Biochemist: This site on a bacterial DNA alkylation repair enzyme mixes several kinds of chemistry: greasy and aromatic helix side chains, a polar loop at the start of the chain, and scattered charges. A binder has to bury the first without leaving the others unsatisfied. Here are the two chains.
Target: MVDTTAPQIVGDYLYQHQEKLPLLFNYLHSSDLWERRIAIVATWTFIKHDEFAPTLKIAKLLLGDKHDLIHKAIGWMLREVYKKDANICKNFLRENYTQLPRTTLRYAIERMPESERLRYLKKEF
Starting binder: HILTPEERRQQRIDELLAQIIPLDRPYPEIMEEMRRAEAAGASDEVIAAIERKKDAVNRRLRELARMLHEAAQ

Predicted complex (target, then binder):
Amino acid sequence: MVDTTAPQIVGDYLYQHQEKLPLLFNYLHSSDLWERRIAIVATWTFIKHDEFAPTLKIAKLLLGDKHDLIHKAIGWMLREVYKKDANICKNFLRENYTQLPRTTLRYAIERMPESERLRYLKKEF
Amino acid sequence: HILTPEERRQQRIDELLAQIIPLDRPYPEIMEEMRRAEAAGASDEVIAAIERKKDAVNRRLRELARMLHEAAQ
Repeated sequence: MVDTTAPQIVGDYLYQHQEKLPLLFNYLHSSDLWERRIAIVATWTFIKHDEFAPTLKIAKLLLGDKHDLIHKAIGWMLREVYKKDANICKNFLRENYTQLPRTTLRYAIERMPESERLRYLKKEF
Repeated sequence: HILTPEERRQQRIDELLAQIIPLDRPYPEIMEEMRRAEAAGASDEVIAAIERKKDAVNRRLRELARMLHEAAQ
């Protein structure tokens, strides 16, 4: 049995009602940490369907967030992108490298082979 | 102003989303509580109590998900 989570419920709703996808912009600007976290984690449903644009757009808009839980959530979703299409994830990391929180980078590259992961940590890619 | 059927449906969806979103917080906190209890060698009764909290949150989320799916039809 798969656990049910709030981001999964929101993501499934938005996937089925994609005209409502702009709601994520309201959530990502919220003063509520958990609404901002939902803004990025709800995009996981789209990743599961090989649609990466929602994740990449929300991730970029949240790169300036100061909260460690948001840094982790962005990194987690980028790791899910990596699992589906490593090059899409790598392009995002390279293009936005100087804005990435270190926690976000470490989470995103966790599935890379160790030699490649070390190159990203040292900006030697 | 009398709400149209579509406006009533959207109001219901918004109300359900407002109940769902705050439930994003308890699950990570309960899982952290579980990890700490296990690391501390907590008794089976303590572990079971934490699992009951997780199960309660999951039951509520499944109920809200069903309601949201119904409202969105």
How does the binder meet that surface?

Structural biologist: With two helices. In the first, Ile20 packs on target Ala6 and Ile9, while Asp24 pairs with target Arg37 beside Trp34. In the second, Leu61 covers target Thr4, Thr5, Ala6 and Ile9, and Leu68 and Ala72 meet target Tyr13. Nobody has assayed any of this: the structures are computed, and every effect on binding is a model's prediction.

Biochemist: Take Leu61, in the middle of that contact. Would p.Leu61Phe likely compromise the hold of the binder on the target?

Structural biologist: Yes, likely compromising it, and by a large margin in the prediction. The starting design stays the current lead. Phe61 still packs on all four target residues, but binder Asn58 loses its hydrogen bond to the backbone of target Thr4, and Arg62 loses its packing there. Perhaps the bulkier ring disturbs its neighbors.

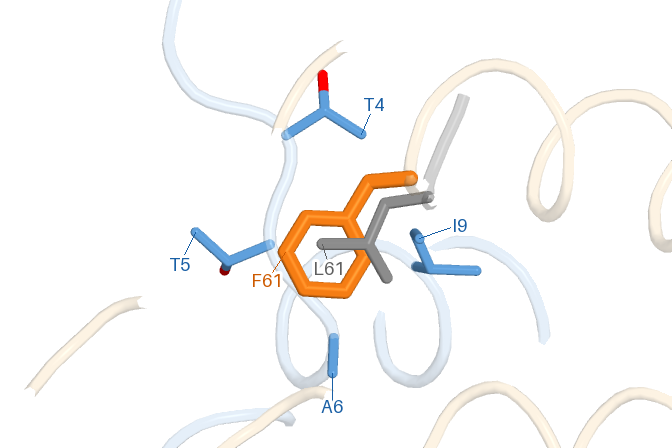
Close-up of p.Leu61Phe, with the old side chain in gray, the new one in orange and target residues Thr4, Thr5, Ala6 and Ile9 in blue. Throughout, dashed lines are the polar contacts of just the one model drawn; only those that persist from model to model count as bonds in the text.

Biochemist: Now a smaller, polar ring at the same place. Describe the change in predicted affinity resulting from p.Leu61His.

Structural biologist: Predicted affinity falls, again by a lot, so Leu61 stays. His61 gains a hydrogen bond to the backbone of target Thr4 and keeps Thr4, Thr5 and Ile9, but gives up Ala6. The same Asn58 and Arg62 contacts go too. A polar side chain probably suits this largely greasy contact poorly.

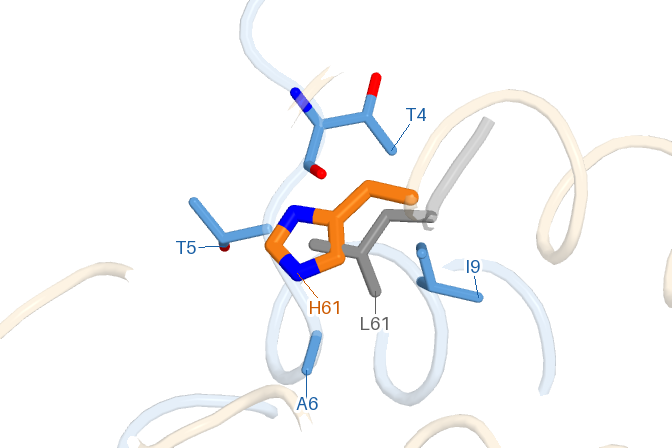
Close-up of p.Leu61His with target residues Thr4, Thr5, Ala6 and Ile9.

Biochemist: Next, a triple mutant: p.Pro22Ala in helix 1, with p.Ala49Gly and p.Asn58Thr in helix 2. Only Asn58 has steady target contacts, with Asp3 and Thr4. I'd welcome your opinion on whether the set pushes predicted affinity up or down.

Structural biologist: Up, clearly, according to the model, and all three substitutions carry forward into a new lead. Oddly, Thr58 only grazes target Thr4, so Asn58's hydrogen bond and its packing on Asp3 are gone. Elsewhere, Leu17 now packs on target Tyr13 and Asp24 reaches Ala6. Those gains may help, but the three changes came together and none can be credited alone.

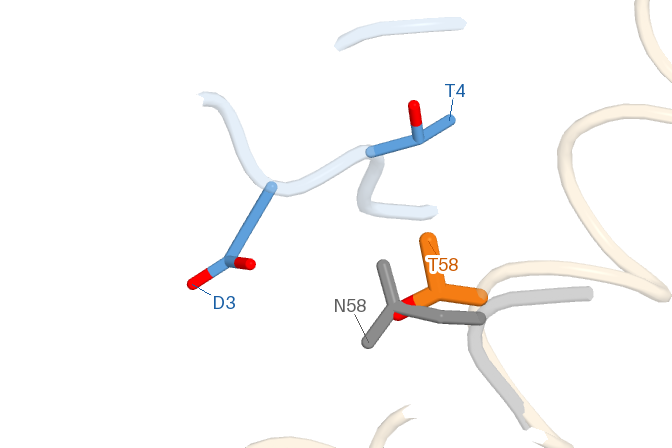
Close-up of p.Asn58Thr with target residues Asp3 and Thr4.

Biochemist: Another triple: p.Arg25Asp, p.Lys54Arg and p.Leu61Ile. In the current lead, Arg25 packs on target Trp34, Lys54 forms a salt bridge with target Asp3, and Leu61 keeps its four contacts. Does this mutant enhance binding?

Structural biologist: No, it's predicted to reduce binding, and severely; the lead is unchanged. The model finds no placement it trusts, so there are no new contacts to compare. Arg25Asp reverses a charge, whereas the other two substitutions are mild on paper, but the blame can't be divided.

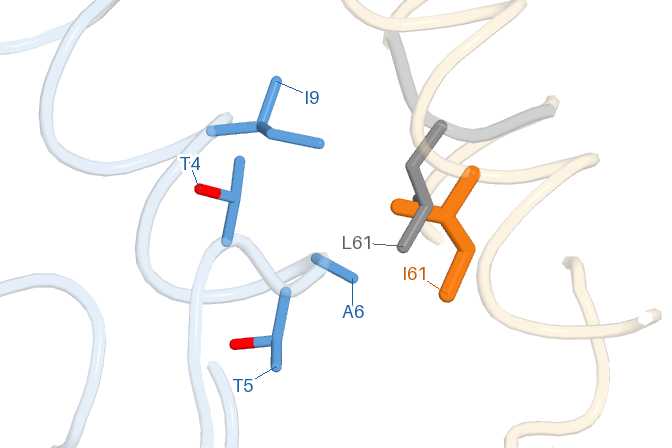
Close-up of p.Leu61Ile with target residues Thr4, Thr5, Ala6 and Ile9.

Biochemist: Consider p.Leu61Val by itself, then. Does it raise, lower, or preserve predicted binding to the target?

Structural biologist: It lowers it, plainly though not drastically, and Leu61 is retained. Val61 still packs on target Thr4 and Thr5 but no longer on Ala6 or Ile9, probably because it is smaller. Asp24 also loses Ala6, and Ala72 loses target His17.

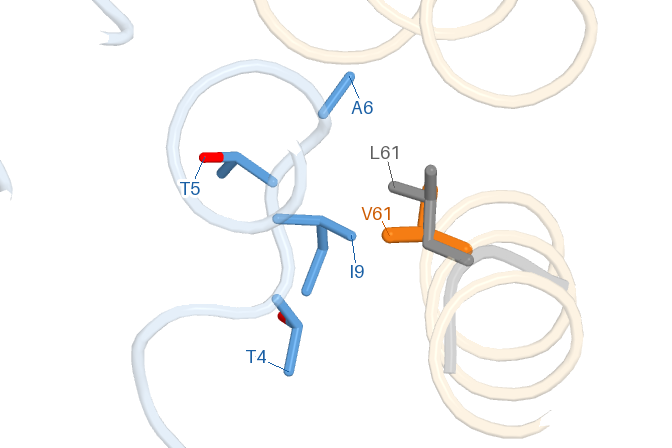
Close-up of p.Leu61Val with target residues Thr4, Thr5, Ala6 and Ile9.

Biochemist: Methionine is closer to leucine in size and just as greasy. Could you be kind and say whether after p.Leu61Met the binder is expected to attach better than before?

Structural biologist: No, much less well, by prediction, and the lead holds. Met61 keeps target Thr4, Ala6 and Ile9 but drops Thr5, and binder Tyr27 loses both its hydrogen bond to target Asp3 and its packing there. Hydrophobicity and similar bulk evidently aren't enough; shape may matter as well.

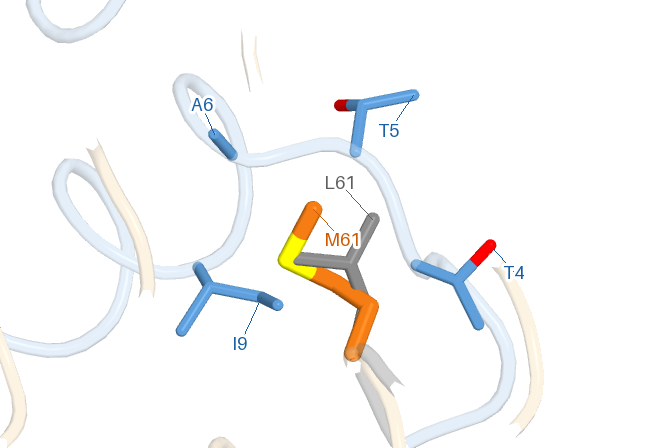
Close-up of p.Leu61Met with target residues Thr4, Thr5, Ala6 and Ile9.

Biochemist: Over to helix 1, where Ile20 packs on target Ala6 and Ile9. Would p.Ile20Val likely compromise the hold?

Structural biologist: Unlikely; the hold probably stays about the same in the model's view. With no gain, Ile20 remains in the lead. Val20 packs on the same two residues, so the slightly smaller greasy side chain seems to do the same job.

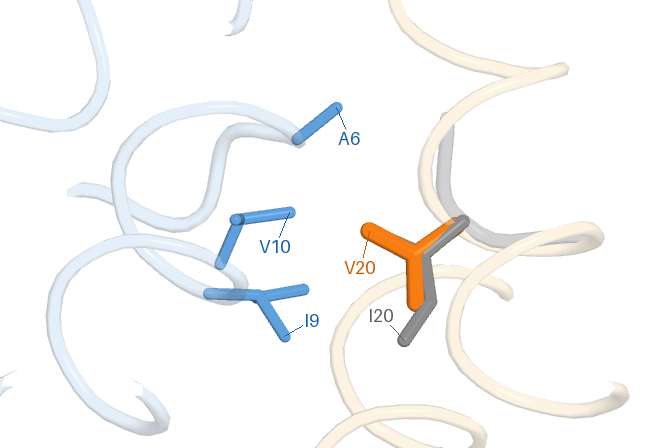
Close-up of p.Ile20Val with target residues Ala6, Ile9 and Val10.

Biochemist: The lead now has Thr58 rather than Asn58, so the hydrogen bond lost earlier is no longer there to lose. Describe the change in predicted affinity resulting from p.Leu61Phe in this setting.

Structural biologist: Predicted affinity falls, once more by a large amount, and leucine stays. Phe61 again touches all four target residues. This time the listed loss is Tyr27's packing on target Asp3. Since the drop recurs without Asn58, that hydrogen bond can't be the whole story; the ring's bulk remains a plausible cause.

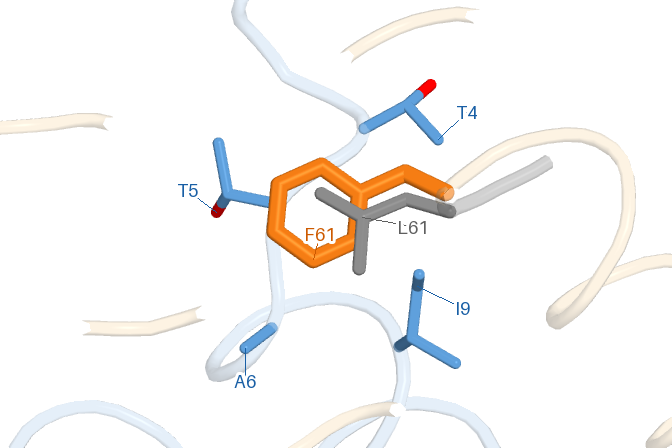
Close-up of p.Leu61Phe in the later lead, with target residues Thr4, Thr5, Ala6 and Ile9.

Biochemist: Asp24 bridges to target Arg37 and packs on Ala6, Pro7, Trp34 and Ile38. I'd welcome your opinion on whether p.Asp24Glu, which keeps the charge, pushes predicted affinity up or down.

Structural biologist: Down, plainly, by the model's estimate, so Asp24 stays. Glu24 keeps the salt bridge but loses target Ala6, and Tyr27 stops packing on Asp3. The longer side chain probably fits this spot less neatly.

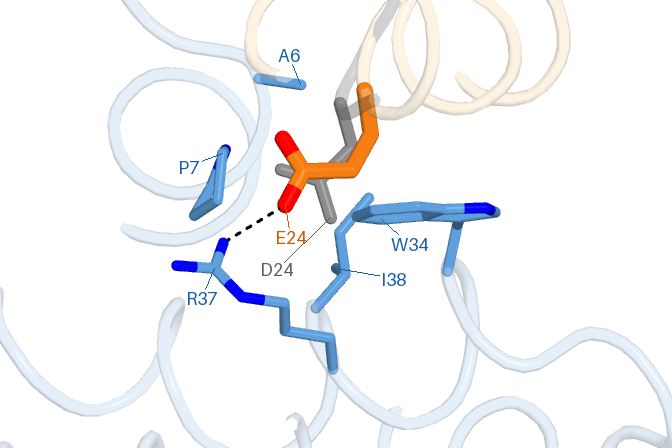
Close-up of p.Asp24Glu with target residues Ala6, Pro7, Trp34, Arg37 and Ile38.

Biochemist: Leu68, in helix 2, packs on target Tyr13. Does the p.Leu68Phe mutant enhance binding?

Structural biologist: No, it's predicted to reduce binding, by a plain margin, and isn't adopted. Phe68 keeps Tyr13 and even adds target Ile9. But Ile21 loses target Glu35 and Ala72 loses His17, so the larger ring may gain locally at its neighbors' expense.

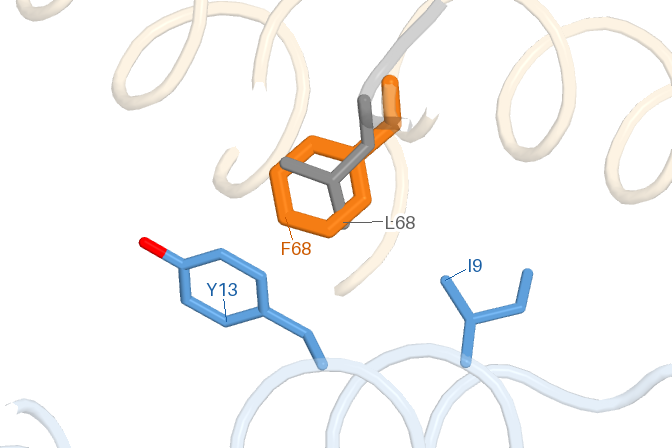
Close-up of p.Leu68Phe with target residues Ile9 and Tyr13.

Biochemist: Back to position 24, this time removing the charge. Consider p.Asp24Asn. Does it raise, lower, or preserve predicted binding?

Structural biologist: It lowers it, far more than glutamate does, and aspartate is kept. Asn24 still packs on target Ala6, Pro7 and Ile38 and hydrogen-bonds to the backbone of Trp34, but the salt bridge to Arg37 is gone. Losing the negative charge opposite an arginine is the likeliest reason.

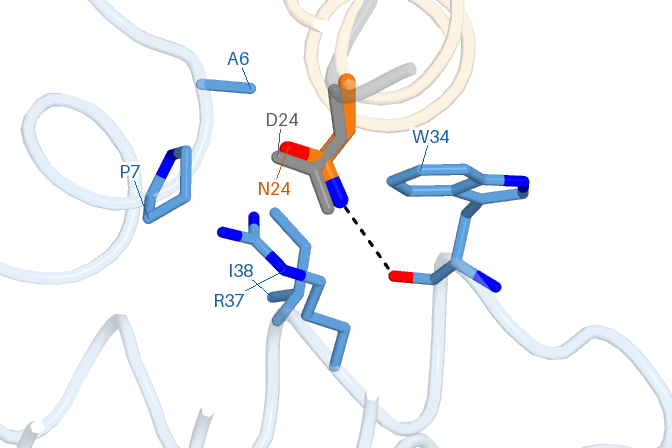
Close-up of p.Asp24Asn with target residues Ala6, Pro7, Trp34, Arg37 and Ile38.

Biochemist: A triple mutant next: p.Leu23Trp, p.Leu68Gln and p.Ala72Pro. Leu23 only brushes target Ala6, while Ala72 packs on Tyr13 and His17. Is the binder expected to attach better than before?

Structural biologist: No, far less well, on the prediction, and none of the three is kept. There is no trustworthy pose to read. Proline commonly disrupts helices and glutamine is polar where leucine met an aromatic ring, but either, or the tryptophan, could be responsible.

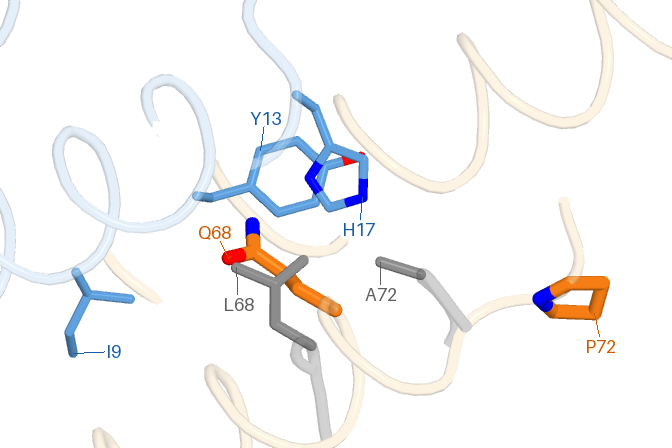
Close-up of p.Leu68Gln and p.Ala72Pro with target residues Ile9, Tyr13 and His17.

Biochemist: And p.Tyr27Gln, p.Leu61Ala and p.Leu68Glu together? Tyr27 hydrogen-bonds to target Asp3 and packs on Asp3 and Thr5. Would this set compromise the hold?

Structural biologist: Yes, very likely, with a large predicted loss; the lead stands. Again the model offers no reliable pose. The set removes greasy bulk at two or three contact points and adds a charge at position 68, which probably hurts, though the shares can't be separated.

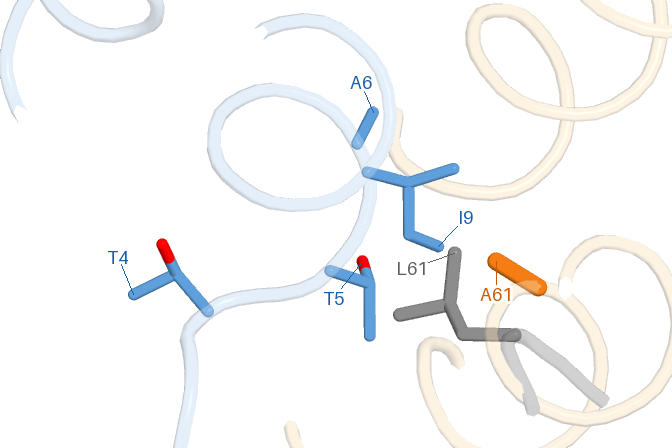
Close-up of p.Leu61Ala with target residues Thr4, Thr5, Ala6 and Ile9.

Biochemist: Pro28, near the end of helix 1, packs on target Trp34. Describe the change in predicted affinity resulting from p.Pro28Val.

Structural biologist: Predicted affinity rises, by a plain step, and Val28 enters the lead. It packs on Trp34 just as proline does. Ile21 gains target Val10, while Tyr27 loses its packing on Asp3. That modest exchange doesn't clearly explain the improvement.

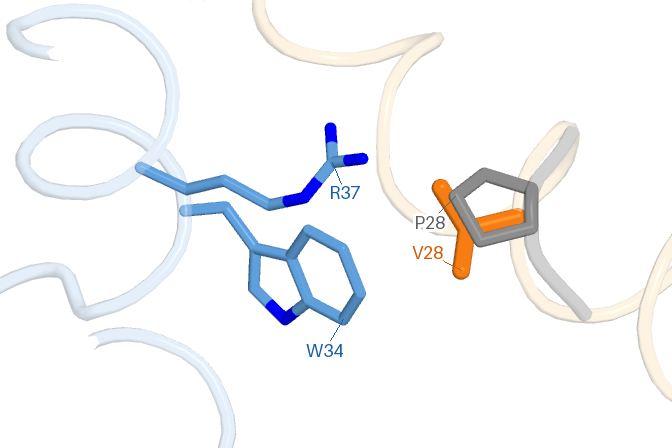
Close-up of p.Pro28Val with target residues Trp34 and Arg37.

Biochemist: Then p.Ile20Trp, p.Arg25Glu and p.Leu68Gly at once. Up or down?

Structural biologist: Down, steeply, as the model sees it, so all three are dropped. No confident arrangement emerges. A much larger side chain at 20, a reversed charge at 25 and almost no side chain at 68 could each do harm, but nothing here tells them apart.

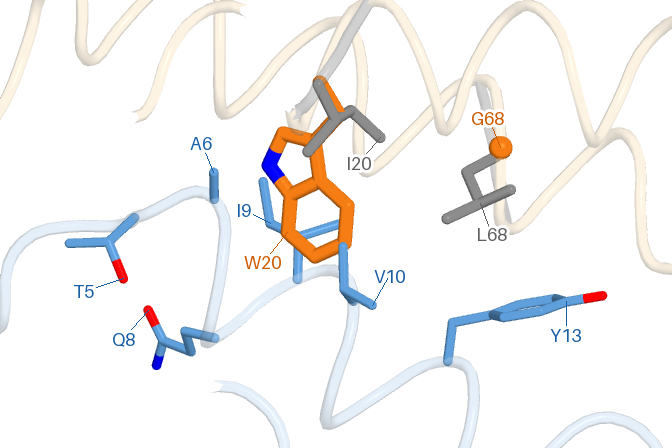
Close-up of p.Ile20Trp and p.Leu68Gly, with the mutant laid onto the earlier design's pose, and target residues Thr5, Ala6, Gln8, Ile9, Val10 and Tyr13.

Biochemist: With Val28 in place, does the p.Ile20Val mutant enhance binding?

Structural biologist: No, predicted binding is essentially unaltered, and the lead keeps Ile20. Val20 still packs on target Ala6 and Ile9, matching the earlier result in the previous lead.

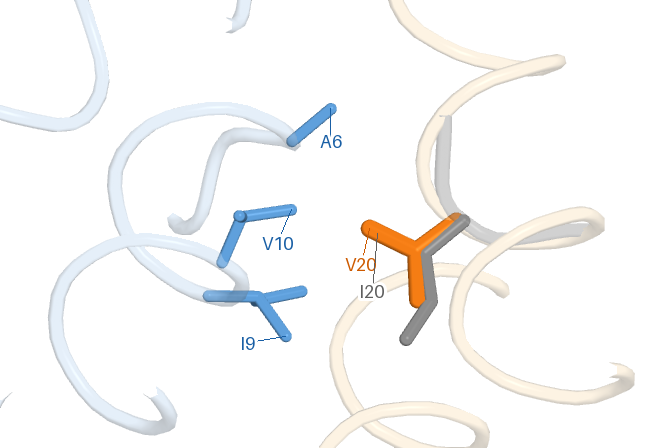
Close-up of p.Ile20Val in the lead carrying Val28, with target residues Ala6, Ile9 and Val10.

Biochemist: So which design finishes on top?

Structural biologist: The lead with Ala22, Val28, Gly49 and Thr58, predicted to be far better than the start.
Final binder: HILTPEERRQQRIDELLAQIIALDRPYVEIMEEMRRAEAAGASDEVIAGIERKKDAVTRRLRELARMLHEAAQ

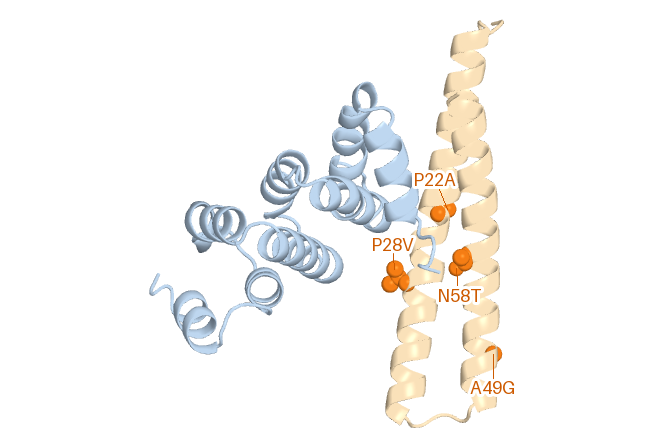
The whole final complex, target in pale blue and binder in pale orange, with the side chains that differ from the start shown as orange spheres.

Biochemist: What does this target want from a binder?

Structural biologist: The predictions favor leucine at 61, against target Thr4, Thr5, Ala6 and Ile9. Phenylalanine, histidine, valine and methionine each did worse alone; isoleucine and alanine failed only in company. At 24 they favor aspartate: the charge facing Arg37 matters, and so apparently does the shorter length. At 20, isoleucine and valine look interchangeable against Ala6 and Ile9.

Biochemist: And the rest?

Structural biologist: Leucine at 68 suits Tyr13 better than phenylalanine does; polar, charged or missing side chains there appeared only in failed combinations. Valine beats proline at 28, beside Trp34. Keeping Arg25 by Trp34 and Tyr27 by Asp3 and Thr5 seems prudent, though neither was tested alone. The gain that came with Thr58 belongs to a set of three. The broad caution is to avoid judging a substitution by its own contacts only: Phe61 kept all of its contacts and was still predicted to be much worse.